Student: The target is a DJ-1/PfpI family protein from Paenibacillus odorifer: MRKEVLMFLSNGYADWESGYISAELNKPESEYKVSTVALTSDNVKSMGGFTVVPDYTIDSLPAQYEMLILIGGTGWKDNSAITPVIEKCLQESVPIAAICDATTFFG

The starting binder is a nanobody: QVQLVESGGGLVQAGGSLRLSCAVSGRIDGDYMLGWFRQAPGKEREFVATIGWSSGRTLYADSVKGRFTISRDTAKNMVFLQMNSLKIEDTALYYCAVMLFKPPDPNIIVITEYYWGQGTQVTVSS

The predicted pose of the binder on its target:
């Protein structure tokens, strides 16, 4: 059974940050799979103009996952609703990665 | 390797104040966050506050905003939690934690190592 990694995407997310990671982890030989998370069930538009249908919302996350990846992008301060998910990861010692604009959440 | 020792807990009446301290010892390479978490009996561990060691940037749980203040003393390797206007629901075992950033890169933060203290009890009475 493949280990699930959650990738958080918001409107204006940086395509170049998400694409390499998800392509690498979703390879057939990988023990991981990447699922997308958004704040709501609405489609998410990338900075590059792609539309993504999220696999989960912050209210519908799986019970367990291996890592949370926060993809940067414009307007990252508007993502305050992700805070409870991040807090739960910290509480449960779940690995977190944050890239570029998303690092501003941690300082 | 990394050791965390909390102190400053105790019994206090509702509306009162307490200051928790956490002494951090051992070698830590790179940057990190320090945080306070709490656990009431029969409940899951709950996030309270964090502070970035280098940046000083803080984050607070909504339930404590305006009442609690996290701070650090970088010279003494200590982190503090000033708790004011205490409520009965603040009763819990309070843990200090270190969340290590790897690798050290200004554009990437990866948290994979968590270190926890043993906790200090805070009891708020009516």
């Amino acid at each position: 059974m493949r280990k699930e990694v959650l990738m958080f995407l918001s409107n204006g997310y940086a395509d170049w940050e998400s694409g390499y990671i998800s392509a690498e982890l979703n390879k057939p030989e990988s023990e991981y799979k990447v699922s997308t998370v958004a704040l709501t069930s609405d489609n998410v538009k990338s900075m590059g103009g792609f539309t993504v249908v999220p696999d989960y919302t912050i209210d519908s996350l799986p019970a367990q996952y291996e890592m949370l990846i926060l993809i940067g992008g414009t307007g990252w301060k508007d993502n305050s609703a992700i805070t409870p998910v991040i807090e739960k990861c910290l509480q449960e010692s779940v690995p977190i990665a944050a890239i570029c604009d998303a690092t501003t959440f941690f300082g | 390797q990394v050791q965390l020792v909390e102190s400053g807990g105790g019994l206090v009446q509702a509306g009162g104040s307490l200051r928790l301290s956490c002494a951090v010892s051992g070698r830590i390479d790179g940057d990190y966050m320090l945080g306070w978490f709490r656990q009431a009996p029969g409940k899951e561990r709950e996030f309270v506050a964090t502070i970035g060691w280098s940046s000083g940037r803080t984050l607070y749980a909504d339930s404590v905003k305006g009442r609690f203040t996290i701070s650090r003393d970088t010279a003494k390797n200590m982190v503090f939690l000033q708790m004011n206007s205490l409520k009965i629901e603040d009763t819990a075992l309070y843990y200090c934690a270190v969340m290590l950033f790897k690798p050290p890169d200004p554009n990437i933060i990866v948290i994979t190592e968590y270190y926890w203290g043993q906790g200090t009890q805070v009891t708020v009475s009516s």

Where do they meet?

Tutor: Numbering sequentially along each chain, the binder's CDR3 loop pairs backbone to backbone with target Ile96, Ala98 and Cys100. Binder side chains also cover the target's helical Leu90, Gln91, Phe105 and Phe106. All structures and binding changes here are computed, not measured.

Student: The first mutant takes glycine 52 to glutamine in CDR2 and, in CDR3, isoleucine 108 to threonine, isoleucine 111 to threonine and tyrosine 114 to proline. Gly52 has no steady contact, and Ile108 grazes target Ala98 and Thr103. Ile111 pairs with target Ile96 and rests on Phe106. Tyr114 covers target Leu90, Ser93 and Val94, hydrogen bonding to Val94's backbone. True or false: this costs binding.

Tutor: True, predicted binding falls sharply, and no reliable complex emerges. Proline may disrupt the backbone bonding, but no edit can be singled out.

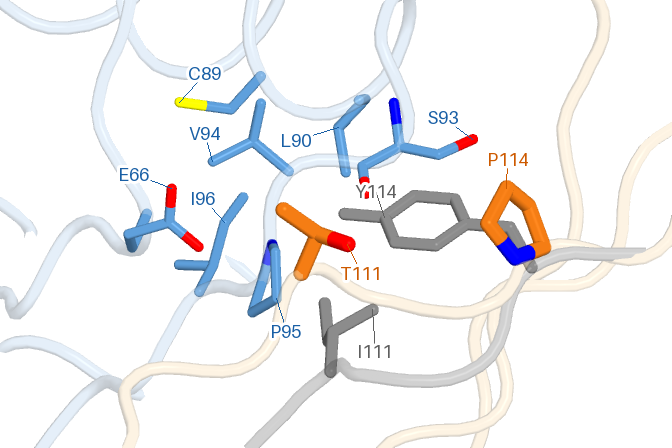
Isoleucine 111 to threonine and tyrosine 114 to proline are overlaid on the earlier pose, old side chains gray, new ones orange, and target residues including Leu90 and Val94 blue. Throughout, dashed lines are the polar contacts of just the one model drawn; only those that persist from model to model count as bonds in the text.

Student: Should I prioritize tyrosine 114 to phenylalanine, keeping a ring by target Leu90, Ser93 and Val94?

Tutor: No, predicted binding falls. Only a hydroxyl is removed, but the placement becomes uncertain, so contacts cannot explain the loss.

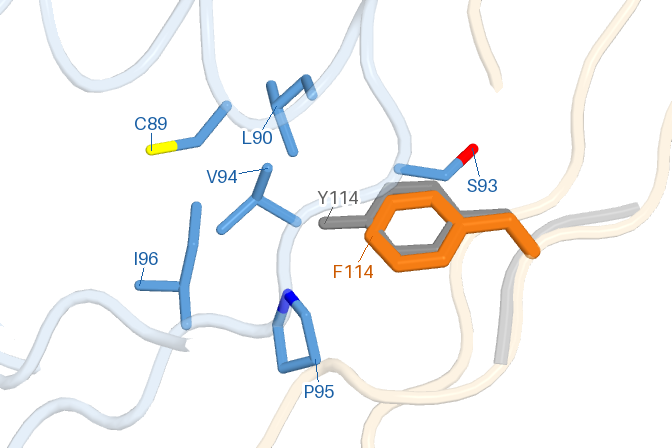
Tyrosine 114 to phenylalanine is shown beside target Leu90, Ser93 and Val94.

Student: I need something at least as good as the best design so far. Does methionine 99 to tyrosine, where CDR3 brushes target Leu90, clear that bar?

Tutor: No, it is predicted to fall short, with no dependable fit. Perhaps a rigid ring is too bulky there.

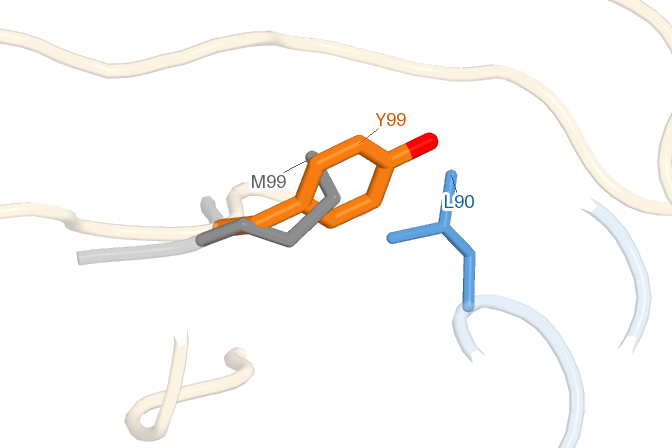
Methionine 99 to tyrosine appears beside target Leu90.

Student: Suppose we change methionine 33 to leucine, where CDR1 lies against target Leu90 and Phe106. What happens?

Tutor: Binding is expected to improve, and the edit is carried forward. Leu33 keeps Phe106, though not Leu90 in this model. No added contact explains the gain; a less flexible hydrophobic side chain may cost less to hold in place.

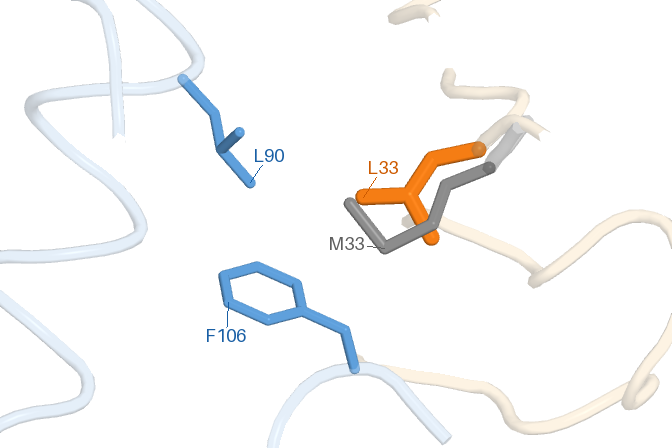
Methionine 33 to leucine is shown with target Leu90 and Phe106.

Student: Binder Ile108 only grazes target Ala98 and Thr103. Is isoleucine 108 to glycine likely to reinforce the interaction?

Tutor: No, the predicted interaction is badly undermined, with no convincing docking. Glycine may loosen the stretch that pairs with the target's strand.

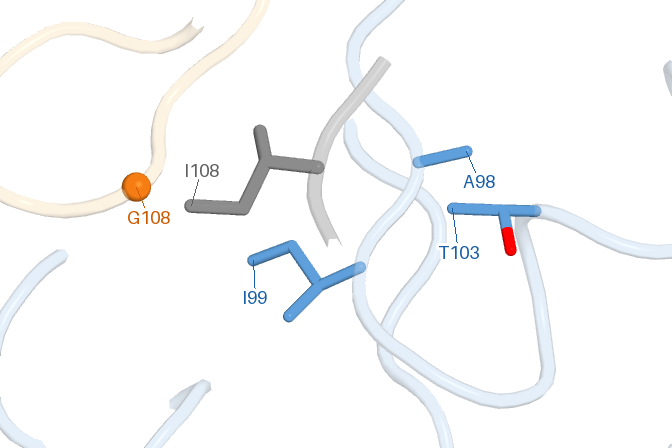
Isoleucine 108 to glycine is overlaid on the earlier pose near target Ala98, Ile99 and Thr103.

Student: In CDR2, Arg57 leans on target Phe105 and hydrogen bonds to its backbone. Judge arginine 57 to lysine: does binding drop?

Tutor: No, predicted binding climbs, so Lys57 joins Leu33 in the best design so far. It bonds to the backbones of target Thr104 and Phe105. Its compact charged tip probably suits the exposed carbonyls at this helix end.

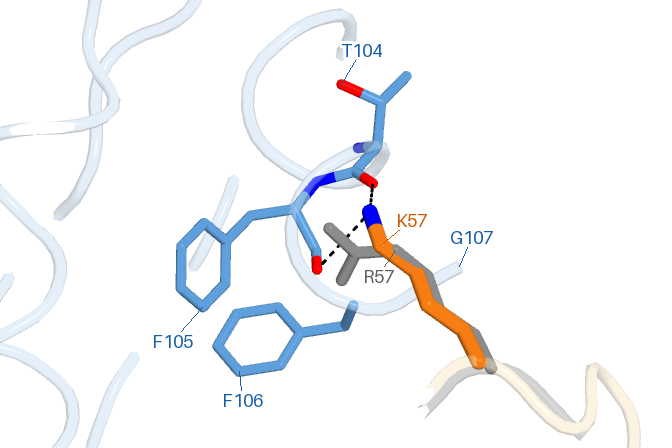
Arginine 57 to lysine appears beside target Thr104 through Gly107.

Student: Next come threonine 50 to serine in CDR2, with isoleucine 108 to valine, isoleucine 111 to valine and threonine 112 to aspartate. On the target, Thr50 skims Leu90, Ile108 skims Ala98 and Thr103, Ile111 holds Ile96 and Phe106, and Thr112 meets Pro95. True or false: binding suffers.

Tutor: True, the computed loss is large, and the binder's position is unresolved. Trimmed side chains or a charge beside Pro95 could be responsible.

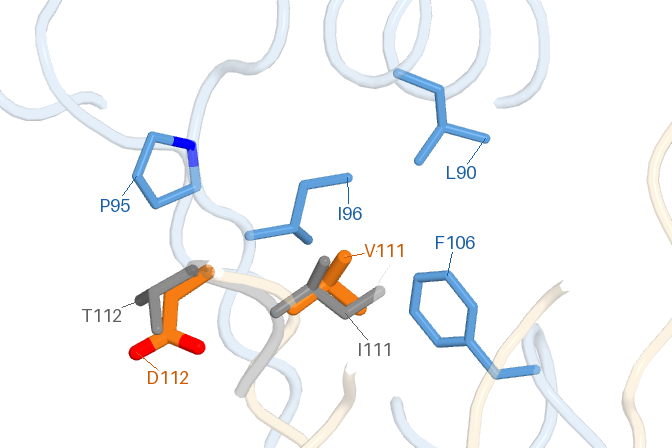
Isoleucine 111 to valine and threonine 112 to aspartate are shown with target Pro95, Ile96 and Phe106.

Student: Consider phenylalanine 101 to methionine, aspartate 105 to threonine, valine 110 to leucine and tyrosine 114 to histidine, all in CDR3. Phe101 brushes target Phe106, Asp105 has no stable partner, Val110 grazes target Met67, Ile96 and Ala97, and Tyr114 covers target Leu90, Ser93 and Val94. Should I prioritize this mutant?

Tutor: No, predicted binding falls steeply. Met101 still only brushes Phe106, Thr105 stays free and Leu110 settles against Ala97, but His114 keeps only Ser93. Binder Ile109, Thr112 and Trp116 also lose their contacts with Phe106, Pro95 and Ser93, respectively. The smaller, more polar histidine is a plausible cause, though it is not isolated.

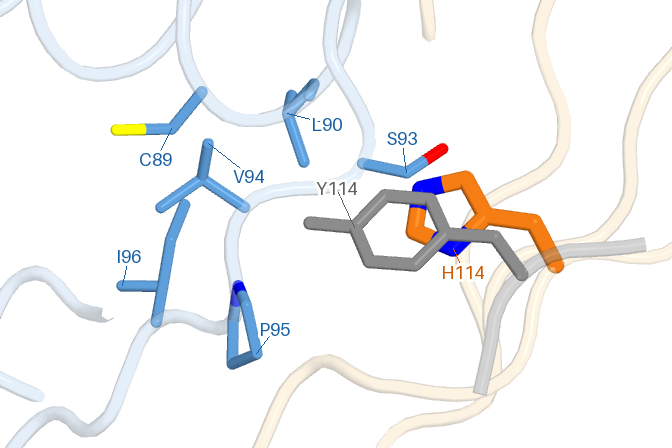
Tyrosine 114 to histidine appears beside target Leu90, Ser93 and Val94.

Student: Given those light contacts with target Met67, Ile96 and Ala97, does valine 110 to glycine at least match the best design so far?

Tutor: No, it falls far short in the prediction, without a trustworthy complex. Valine favors an extended backbone, so glycine probably destabilizes the strand pairing.

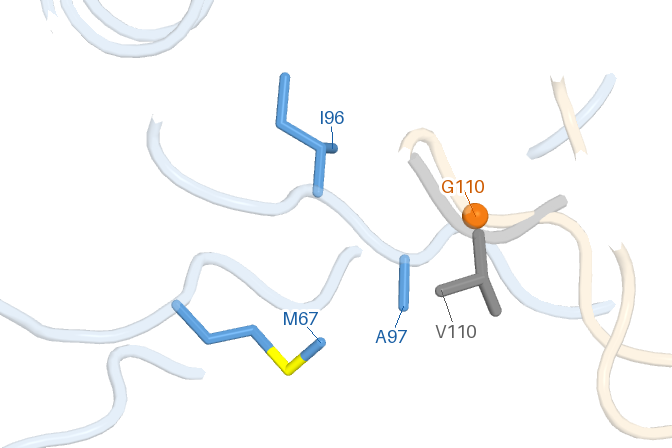
Valine 110 to glycine is shown with target Met67, Ile96 and Ala97.

Student: Suppose we introduce only isoleucine 111 to valine, where the binder pairs with target Ile96 and touches Phe106. What happens?

Tutor: Binding is expected to weaken greatly, and no clear binding mode remains. Isoleucine's extra carbon may be needed to reach Phe106. This edit could by itself account for the loss in the earlier mutant containing it.

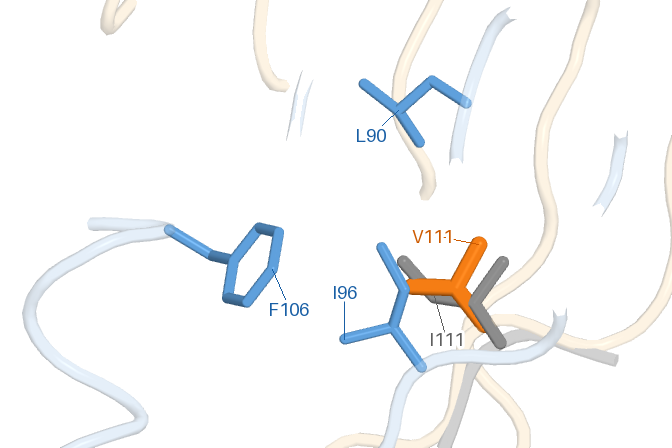
Isoleucine 111 to valine appears among target Leu90, Ile96 and Phe106.

Student: Now combine phenylalanine 101 to methionine, proline 103 to arginine, valine 110 to leucine and tyrosine 114 to phenylalanine. Pro103, in CDR3, has no lasting contact. Phe101 grazes target Phe106, Val110 skims the strands around Ala97, and Tyr114 covers the Leu90 patch. Is the interaction likely to be reinforced?

Tutor: Yes, strongly in the prediction, and this becomes the best design so far. Met101 packs against Phe106 and Leu110 against Ala97, while Arg103 stays free. Phe114 loses the hydrogen bond to Val94 but covers target Leu90, Ser93, Val94 and Pro95. Binder Trp116 gains target Gln91, and Thr112 releases Pro95. Better hydrophobic fit is a likely reason, but credit belongs to the combination, since Phe114 alone hurts the starting design.

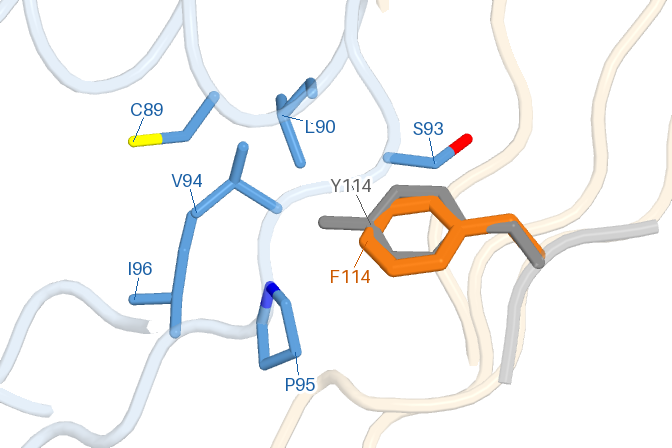
Tyrosine 114 to phenylalanine is shown with target Leu90, Ser93, Val94 and Pro95.

Student: Judge serine 55 to alanine, methionine 99 to glutamate, isoleucine 109 to proline and phenylalanine 114 to tyrosine. Ser55, in CDR2, skims target Phe106, and Met99 and Phe114 now share target Leu90. Ile109, in CDR3, pairs with target Ala98 and touches Thr103 and Phe106. Does binding drop?

Tutor: Yes, modelled binding drops heavily, leaving no credible arrangement. Proline lacks the backbone hydrogen used in strand pairing, and glutamate puts a charge by Leu90. Either might be responsible.

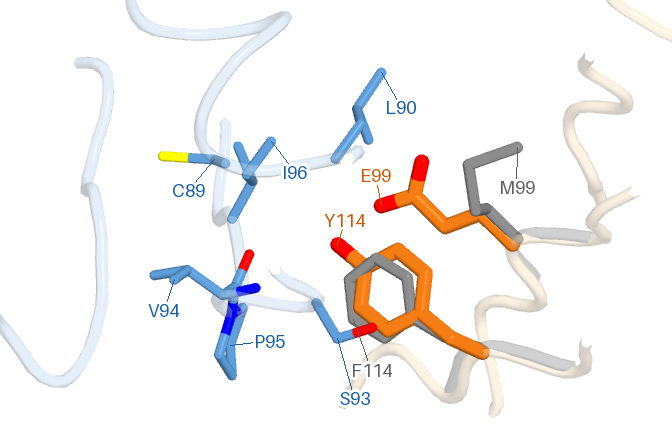
Phenylalanine 114 to tyrosine and methionine 99 to glutamate are overlaid on the earlier pose near target Leu90 and Val94.

Student: Binder Asp105 has no steady hold on the target. True or false: aspartate 105 to threonine alone costs binding.

Tutor: False, predicted binding is about the same, and the edit is not kept. Thr105 also finds no partner, which probably explains why.

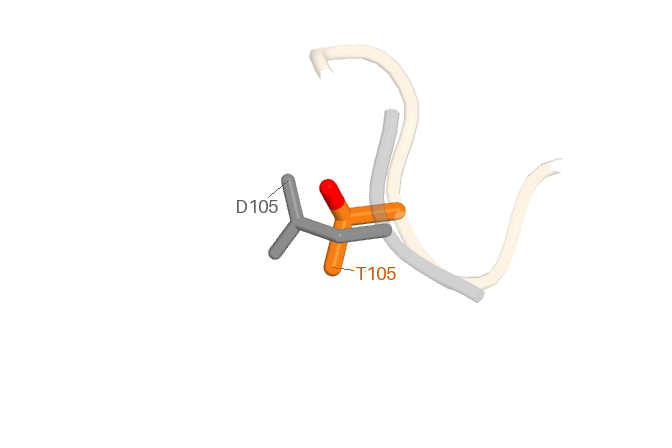
Aspartate 105 to threonine is shown with no target residue close enough to draw.

Student: Take serine 55 to alanine, lysine 57 to tryptophan and leucine 59 to histidine in CDR2, plus isoleucine 108 to phenylalanine. Ser55 and Ile108 touch the target lightly, Lys57 bonds to its Thr104 and Phe105, and Leu59 rests on its Thr83, Glu87 and Phe105. Is this one to prioritize?

Tutor: No, predicted binding falls sharply despite new contacts. Trp57 keeps the Phe105 bond and meets target Phe106 and Gly107, His59 bonds to Glu87, and Phe108 reaches target Ile99. But Ala55 sits free, the Thr104 bond is gone, and binder Leu33 and Met101 lose Leu90 and Phe106, respectively. The bulky rings may displace the binder from the hydrophobic patch.

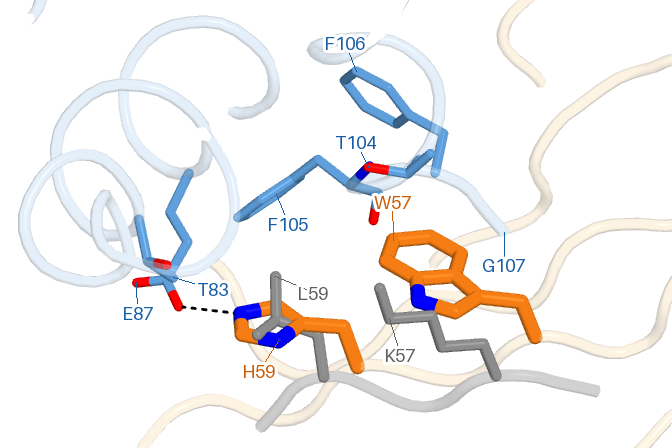
Lysine 57 to tryptophan and leucine 59 to histidine appear with target Thr83, Glu87 and Thr104 through Gly107.

Student: Lys102, in CDR3, makes no consistent contact. Is lysine 102 to arginine at least as good as the best design so far?

Tutor: Yes, it roughly matches it in the prediction, though Lys102 stays. Arg102 keeps the charge and is equally unengaged, so presumably little changes.

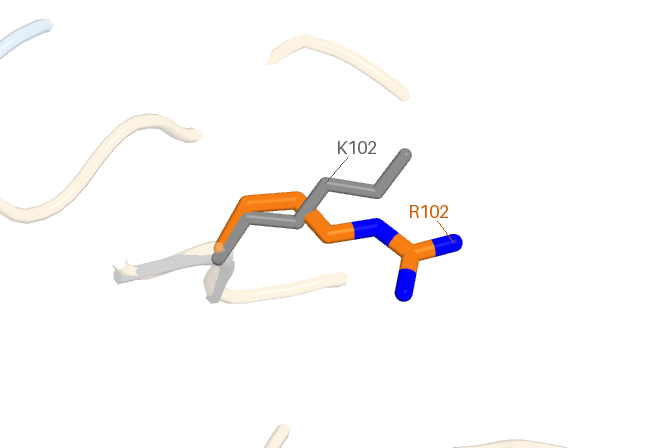
Lysine 102 to arginine is shown with no target residue nearby.

Student: Suppose we change leucine 110 to tyrosine, against target Ala97. What happens?

Tutor: Binding is predicted to weaken. Tyr110 still touches Ala97, but binder Phe114 and Trp116 lose their packing against target Pro95 and Gln91. The larger ring may shift the end of CDR3.

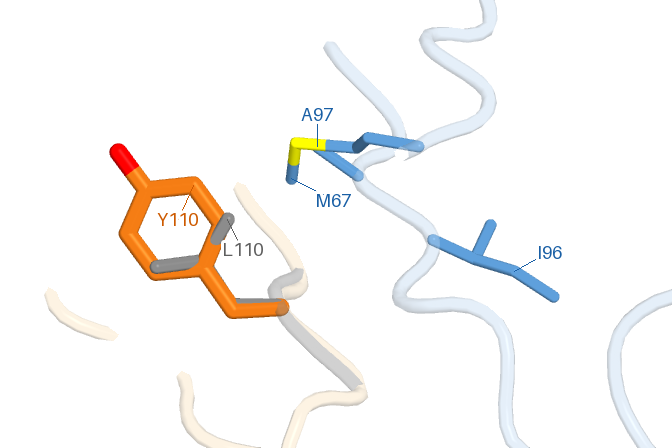
Leucine 110 to tyrosine appears beside target Met67, Ile96 and Ala97.

Student: Binder Leu33 now touches both target Leu90 and Phe106. Would leucine 33 to tyrosine reinforce the interaction?

Tutor: No, the modelled interaction is severely undermined. Tyr33 keeps only Phe106, which binder Met101 and Ile109 both lose. The ring probably crowds them out.

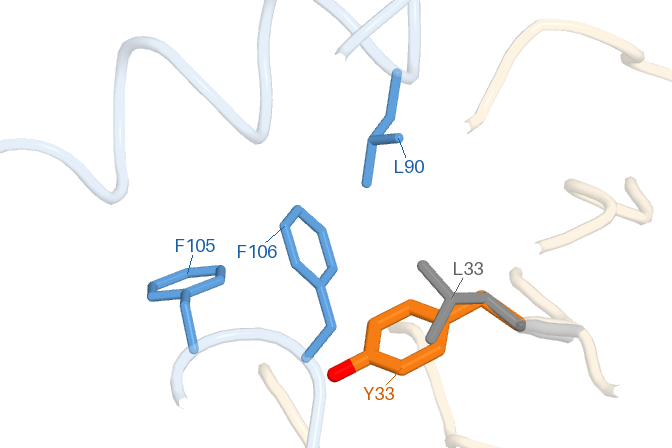
Leucine 33 to tyrosine is shown with target Leu90, Phe105 and Phe106.

Student: Which design is best overall?

Tutor: The one carrying Leu33, Lys57, Met101, Arg103, Leu110 and Phe114, with a confidently modelled interface and far better predicted binding than the start: QVQLVESGGGLVQAGGSLRLSCAVSGRIDGDYLLGWFRQAPGKEREFVATIGWSSGKTLYADSVKGRFTISRDTAKNMVFLQMNSLKIEDTALYYCAVMLMKRPDPNIILITEFYWGQGTQVTVSS

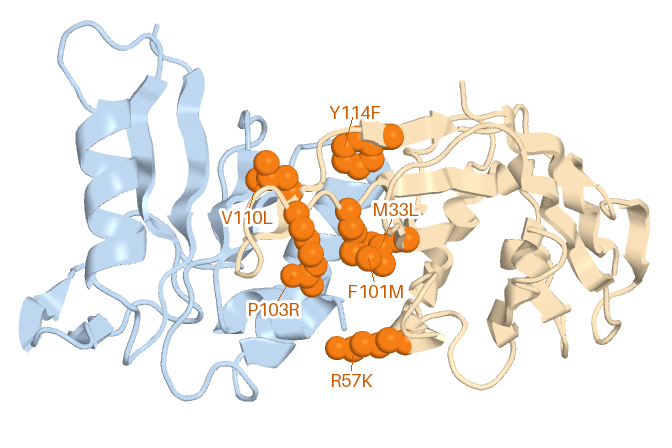
The final complex shows the target in pale blue, the binder in pale orange and the changed side chains as orange spheres.

Student: So what does this target want from a binder?

Tutor: The predictions favor a CDR3 strand whose Asn107, Ile109 and Ile111 pair with target Cys100, Ala98 and Ile96, with isoleucine kept at 108 and a medium hydrophobic side chain at 110. Around target Leu90 and Phe106, they favor closely fitting nonpolar residues: binder Leu33, Met99, Met101, Ile111 and, alongside its companion edits, Phe114. Binder Lys57 suits the helix end, while the unedited framework residues Phe37, Arg45, Phe47 and Trp116 hold target Gln91. Binder positions 102 and 105 tolerate the edits tried.

In the binder, the predictions argue against glycine at 108 or 110, shortening Ile111, and tyrosine at 33, 99 or 110. Less certainly, since these come only in combinations, they also disfavor proline in the pairing stretch and polar or charged side chains facing the target's hydrophobic patch.